Designing a minibinder for a DUF2124 domain-containing protein

A protein surface that mixes hydrophobic and charged groups poses a problem of balance. A binder must cover the nonpolar parts closely enough to displace water, while leaving each polar group either solvated or paired with a partner. The target here, a DUF2124 domain-containing protein from Euryarchaeota, presents such a site, with aromatic rings, prolines and methionines lying among arginine, glutamate and glutamine side chains.

Target sequence: MKVIDQKNGISNMLNSFRKLVNKSNKITFVGCPGFCTPFAELLAYAIRNTNKEMVFVPKLEYDKAKRIDFTEYGMQLSEYIDAIADTVVLLGGLAMPRIGVNAKDAKNLVKKIAEENCSVIGVCFMNVFKKYGWDTQIDFDYIINADMVITTYASEE

Starting design, a minibinder of 63 residues: MTLKELAKEAQDYFMDGKNAQDFAFAFSEKDGELSVDVYRNGEKLTEEEKNVVLEAYIEFFKQ

All structures and outcomes here are computed, so each verdict reflects how a modelled interface is rated rather than any laboratory measurement.

In the starting model, the binder's two helices meet the target around Gly34 and Phe35. Its two strands lie against the target helix bearing Pro38, Glu41, Leu42 and Tyr45, and also reach target Tyr73. Each trial mutates the best design so far and is compared with it. Mutations always refer to the binder.

Trial 1. L34K, in the second strand, is predicted to be harmful. Binder Leu34 rests against target Leu42, and with lysine in its place the binder can no longer be positioned with confidence. A likely reason is that a charged amine is costly to remove from water, and a neighbouring leucine offers it nothing in return. The starting design is kept.

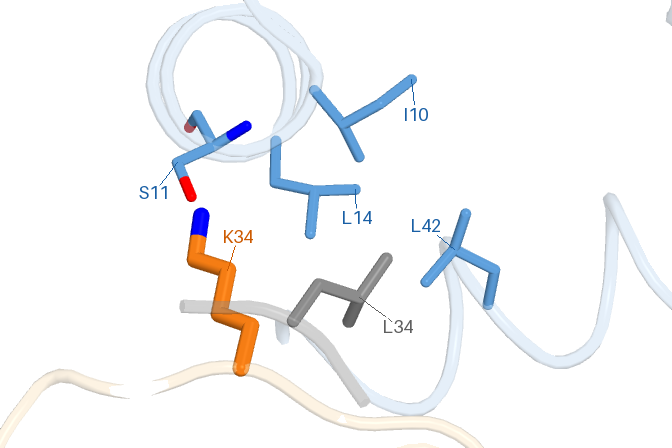
L34K is overlaid on the earlier pose beside target Ile10, Ser11, Leu14 and Leu42, with the old side chain gray, the new one orange and target residues blue. Throughout, dashed lines are the polar contacts of just the one model drawn; the description keeps to bonds found in a majority of the models.

Trial 2. The first-strand pair F25Y+F27I is also predicted to be harmful. Binder Phe25 covers target Pro38, while binder Phe27 spans target Glu41, Leu42 and Tyr45. The variant yields no reliable complex. The added hydroxyl may lack a partner, or the shorter, branched isoleucine may cover too little of the helix, but the trial cannot separate these effects.

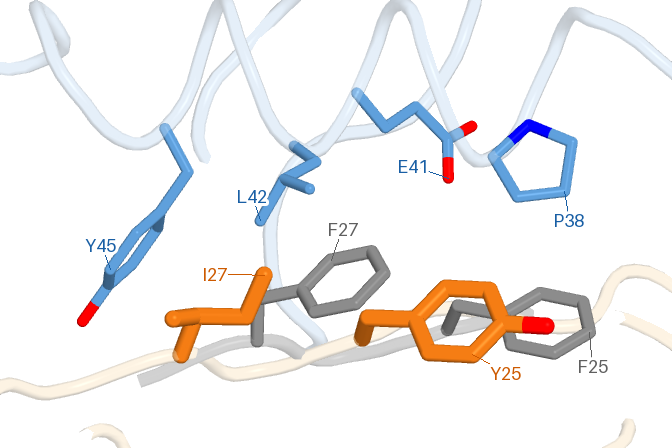
F25Y+F27I is shown with target Pro38, Glu41, Leu42 and Tyr45.

Trial 3. F25L, made alone, is predicted to be harmful. The original ring lies on target Pro38, whereas the placement of the leucine variant is uncertain. Since leucine is also nonpolar, hydrophobicity alone seems insufficient. Aromatic faces pair well with the ring hydrogens of proline, an interaction that leucine cannot reproduce.

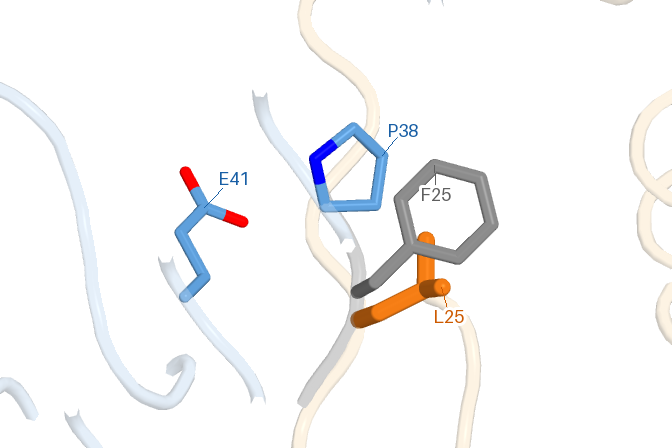
F25L appears beside target Pro38 and Glu41.

Trial 4. In the second helix, F60W is predicted to be harmless, with no real gain. Binder Phe60 touches target Phe35 and Arg98. Tryptophan keeps those contacts and extends to target Met96 and Ile99. The position evidently has room for a larger ring, but a wider footprint does not necessarily make a better design, and the mutation is not carried forward.

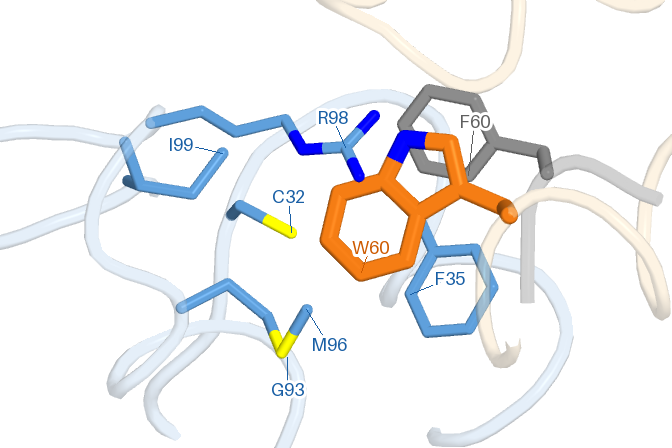
F60W is drawn among target residues including Phe35, Met96, Arg98 and Ile99.

Trial 5. Y13T, in the first helix, is predicted to be harmful. Binder Tyr13 lies against target Gly34, and the threonine variant has no dependable docking arrangement. Glycine has no side chain, so it leaves backbone exposed for a flat ring to cover. Threonine is probably too short to do the same.

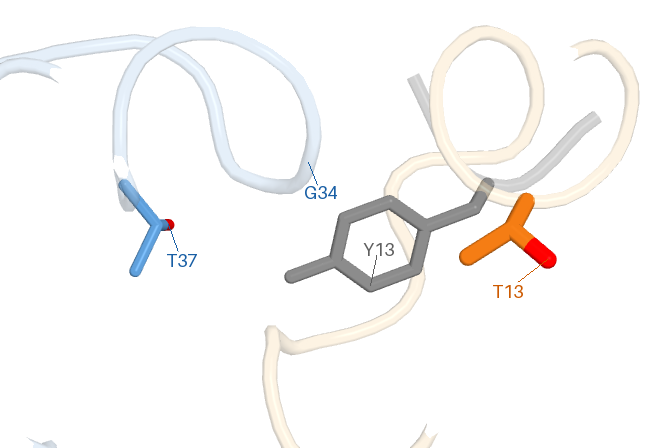
Y13T is shown near target Gly34 and Thr37.

Trial 6. The prediction for Y57K, in the second helix, is harmful. Binder Tyr57 both presses against target Phe35 and forms a hydrogen bond with that residue's backbone. With lysine, the model settles on no trustworthy complex. Lysine can donate hydrogen bonds too, but it presumably fits poorly because it replaces a rigid ring with a flexible, charged chain in nonpolar surroundings.

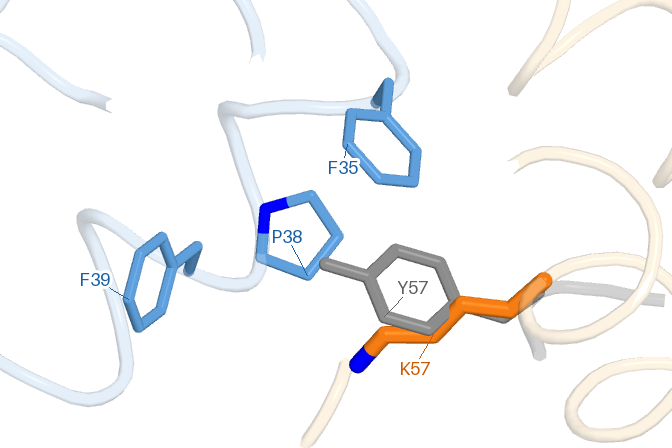
Y57K is superimposed on the earlier pose with target Phe35, Pro38 and Phe39.

Trial 7. Together, F25M+F60S are predicted to be harmful. The binder gives up the strand ring that covers target Pro38 and the helix ring that meets target Phe35 and Arg98, and its position becomes doubtful. The result agrees with the aromatic preference inferred at binder position 25, although the small, polar Ser60 could also be responsible.

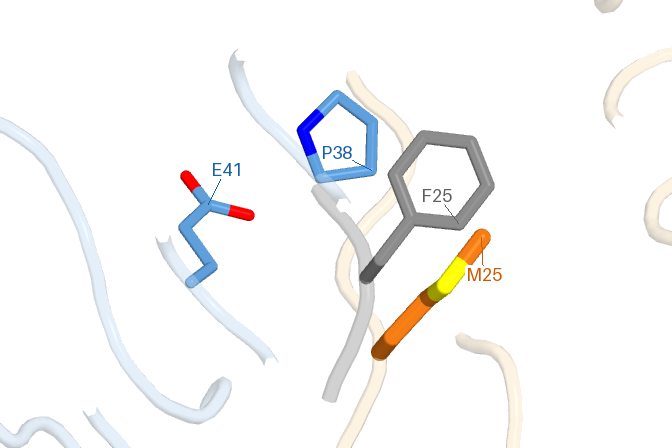
The F25M mutation is shown with target Pro38 and Glu41.

Trial 8. The loop mutation G17L is predicted to be harmless and leaves the design about level. Binder Gly17 only grazes target Pro33 and Gly34. Leucine finds no lasting contact, although the neighbouring binder Asp16 now touches target Pro33. A hydrophobic side chain seems to add little when it has no surface to cover, and glycine stays.

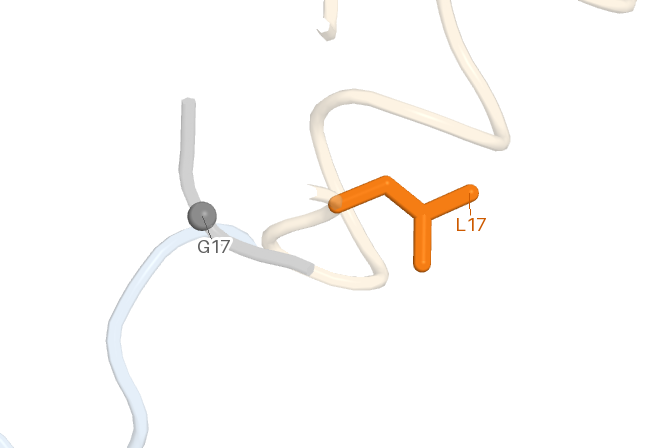
G17L is shown with the old binder overlaid on the new pose and no target residue near enough to draw.

Trial 9. F14M, in the first helix, is predicted to be harmless, though no improvement. Binder Phe14 meets target Phe35 through both packing and a hydrogen bond between their backbones. Methionine preserves both, and binder Tyr57 gains a hydrogen bond to the backbone of target Gly34. A flexible nonpolar chain can apparently stand in for this ring. The starting design remains the best design so far.

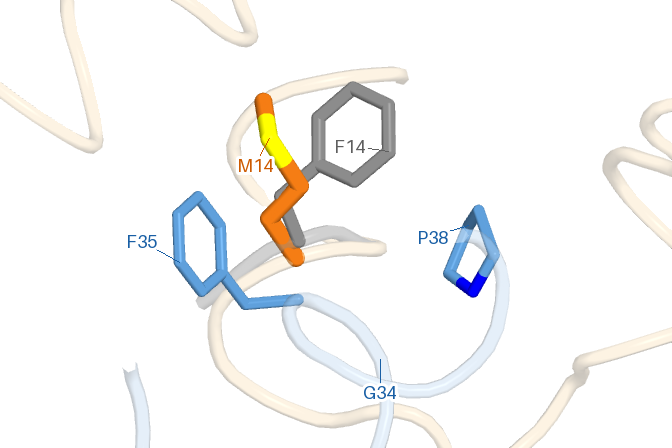
F14M is drawn against target Gly34, Phe35 and Pro38.

Trial 10. At the same position, F14Q is predicted to be harmful. The modelled complex becomes too uncertain to show whether the packing and backbone bond to target Phe35 survive. Glutamine has the same backbone groups as methionine and a similar length, but ends in a polar amide. The comparison suggests that binder position 14 needs a nonpolar side chain, perhaps partly to shelter the backbone bond from water.

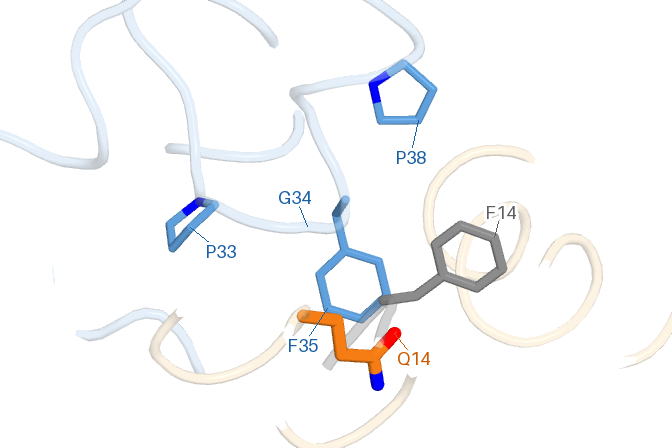
F14Q appears with target Pro33, Gly34, Phe35 and Pro38.

Trial 11. F27R, in the first strand, is predicted to be harmful. Binder Phe27 lies across target Glu41, Leu42 and Tyr45. Arginine might seem a natural partner for the glutamate, yet no convincing complex emerges. Covering the leucine and tyrosine probably matters more than a possible salt bridge, and nearby target Arg48 may repel the new charge.

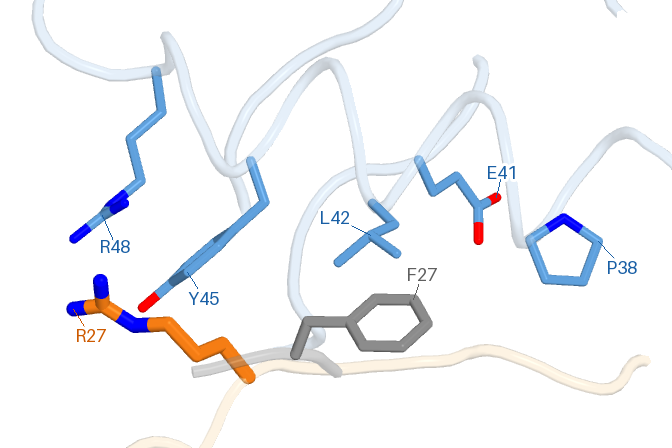
F27R is placed on the earlier pose beside target Pro38, Glu41, Leu42, Tyr45 and Arg48.

Trial 12. The second-helix pair F60I+F61M is predicted to be harmless, with little net change. Binder Ile60 retains the contact with target Phe35 but loses that with target Arg98, which now forms a hydrogen bond with the backbone of binder Met15. Binder Met61 touches target Phe35, Phe125 and Met148, as the phenylalanine does. This end of the helix thus appears to tolerate nonaromatic hydrophobic residues. The pair is not adopted.

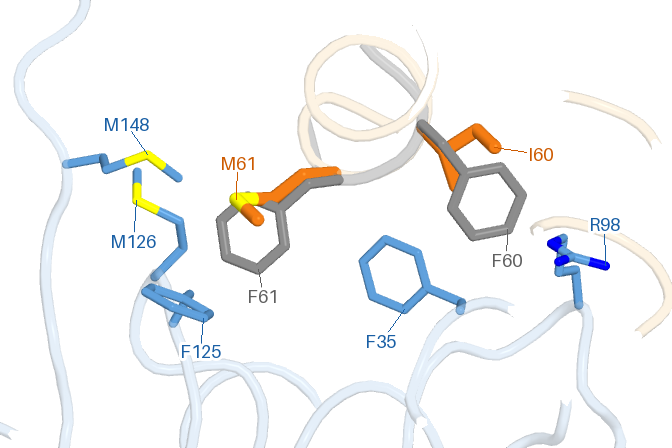
F60I+F61M is shown with target Phe35, Arg98, Phe125, Met126 and Met148.

Trial 13. For the loop mutation A20V, the prediction is harmless and essentially neutral. Neither alanine nor valine makes a persistent contact with the target, so the extra bulk presumably has little bearing on the interface. Alanine is retained.

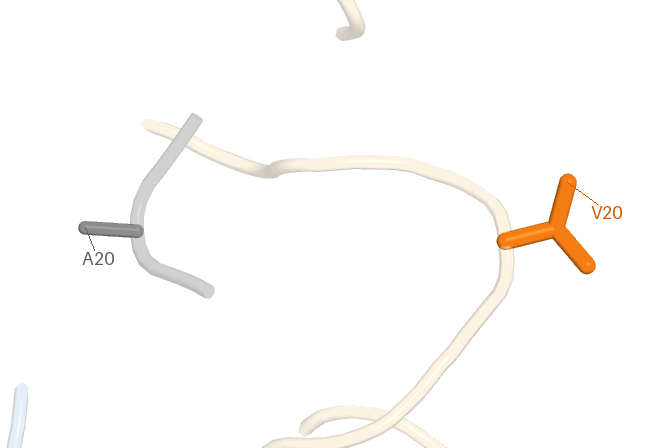
A20V is shown with the old binder superimposed on the new pose and no target residue within drawing range.

Trial 14. F61M on its own is predicted to be helpful. Binder Phe61 contacts target Phe35, Phe125 and Met148, whereas methionine contacts target Phe35, Phe125 and Met126. The backbone of binder Phe60 also gains a hydrogen bond to target Arg98. A flexible chain may settle into this hydrophobic cluster more easily than a rigid ring. Since trial 12 contains the same mutation without a gain, F60I probably offsets the benefit there. The F61M variant becomes the best design so far.

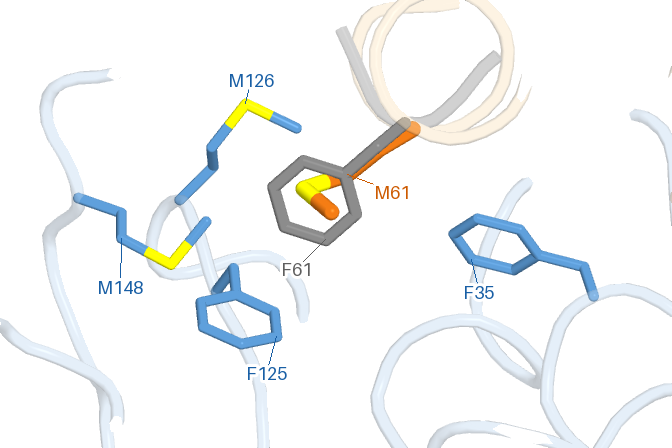
F61M is drawn among target Phe35, Phe125, Met126 and Met148.

Trial 15. Added to this design, the second-strand mutation Y39M is predicted to be harmful. Binder Tyr39 leans on target Tyr73, and the methionine variant cannot be placed reliably. Contact between the aromatic rings may provide a shape match that methionine lacks. A replacement that suits one part of an interface need not suit another.

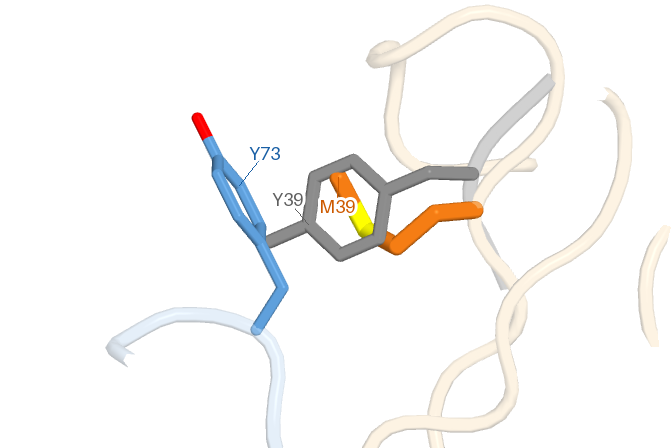
Y39M is shown next to target Tyr73.

Trial 16. E55K+M61E, both in the second helix, are predicted to be harmful in combination. Binder Glu55 has no stable target contact, while binder Met61 sits among target Phe35, Phe125 and Met126. The variant's binding geometry is unresolved. Putting a carboxylate in that nonpolar cluster is the likelier cause, although the charge reversal at position 55 cannot be excluded. Glu55 and Met61 stay in the binder.

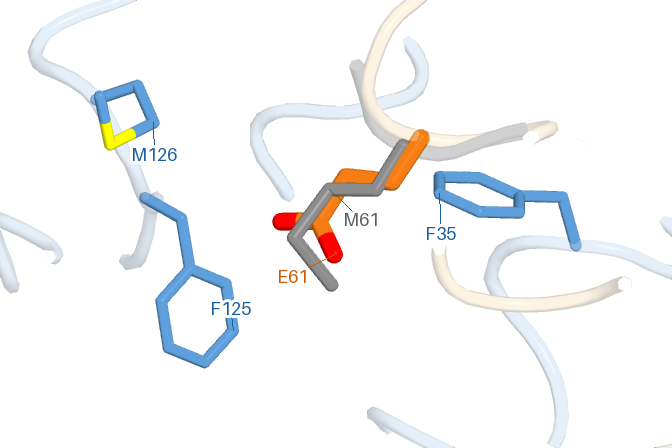
The M61E mutation appears with target Phe35, Phe125 and Met126.

Trial 17. A24K+E29D, in the first strand, is predicted to be helpful by a large margin. Binder Ala24 only brushes target Gln76, but lysine lies against both Gln76 and Tyr73 of the target. Binder Glu29 forms a salt bridge with target Arg18 in the starting model, but after F61M shows only a hydrogen bond from its backbone to target Tyr45. Aspartate keeps that bond, adds side-chain hydrogen bonding and packing with the same tyrosine, and forms a salt bridge with target Arg48. Plausibly, the long lysine chain supplies packing surface while the shorter acid holds its carboxylate nearer suitable partners. Neither mutation is tested alone, so the credit belongs to the pair, and both are carried forward.

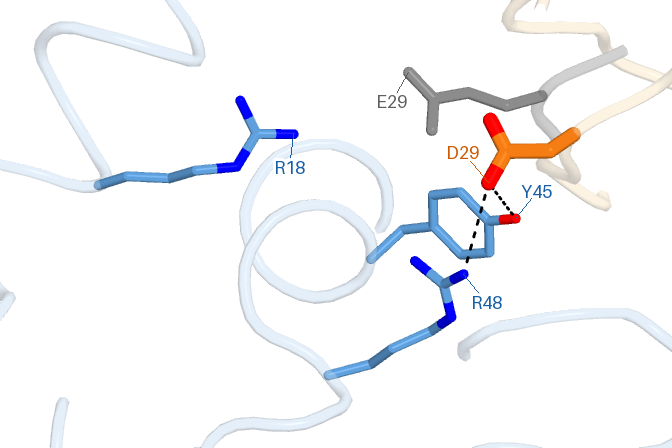
The E29D mutation is shown with target Arg18, Tyr45 and Arg48.

Trial 18. K24S+Y57W, which alters the first strand and second helix, is predicted to be severely harmful. Binder Ser24 forms a hydrogen bond with target Gln76 but gives up lysine's packing against target Tyr73 and Gln76. Binder Trp57 keeps tyrosine's interactions with target Phe35 and also reaches target Pro38 and Phe39. Elsewhere, hydrogen bonds disappear between the backbone of binder Phe25 and target Gln76, and between the side chain of binder Asp29 and target Tyr45. The larger ring may shift the binder, or serine may leave the strand less supported. In either case, local gains seem to be outweighed by losses along the strand, and the pair is discarded.

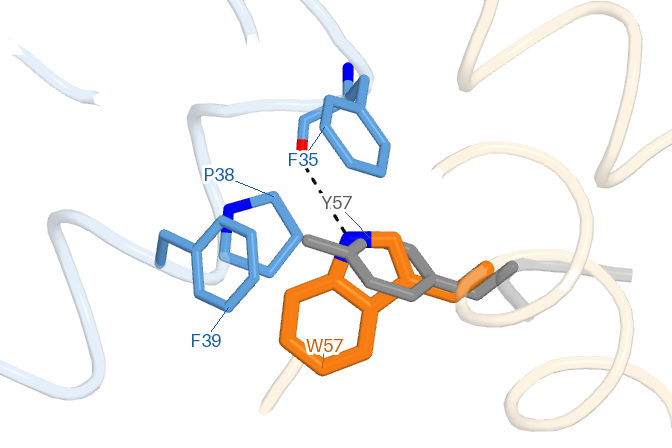
The Y57W mutation is drawn beside target Phe35, Pro38 and Phe39.

The best design overall is that of trial 17, which carries A24K+E29D+F61M. It is predicted to be far better than the starting design, and its interface is modelled with confidence.

Final sequence: MTLKELAKEAQDYFMDGKNAQDFKFAFSDKDGELSVDVYRNGEKLTEEEKNVVLEAYIEFMKQ

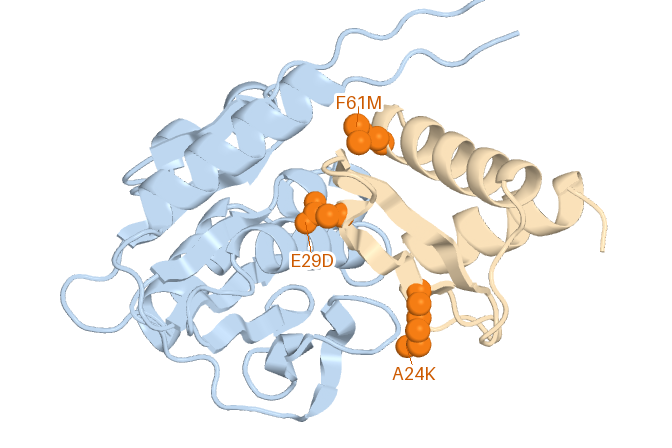
The final complex has the target in pale blue, the binder in pale orange and the side chains that differ from the start as orange spheres.

For this target, the predictions favor a binder that surrounds target Phe35 with nonpolar side chains. Binder position 14 accepts phenylalanine or methionine, and position 57 favors tyrosine, which combines packing with a hydrogen bond to the target backbone. Binder position 60 suits phenylalanine or tryptophan, while position 61 does best with methionine, which in the final model reaches target Phe35, Phe125, Met126 and Met148. Beyond this cluster, aromatic rings are favored at binder position 13 over target Gly34, at 25 over target Pro38, at 27 across the target helix and at 39 against target Tyr73. Binder Leu34 adds cover over target Leu42 and Tyr45.

Charged residues are favored on either side of the first strand's aromatic residues, where binder Lys24 beside target Tyr73 and Gln76 and binder Asp29 beside target Tyr45 and Arg48 are supported as a pair. The predictions argue against charged or strongly polar side chains at binder positions 14, 27, 34 and 57, and probably 61, and against giving up the rings at 13, 25 and 39. They offer no reward for the extra bulk tried at binder positions 17, 20 and 60, and they suggest judging any new contact by whether the existing hydrogen bonds survive it.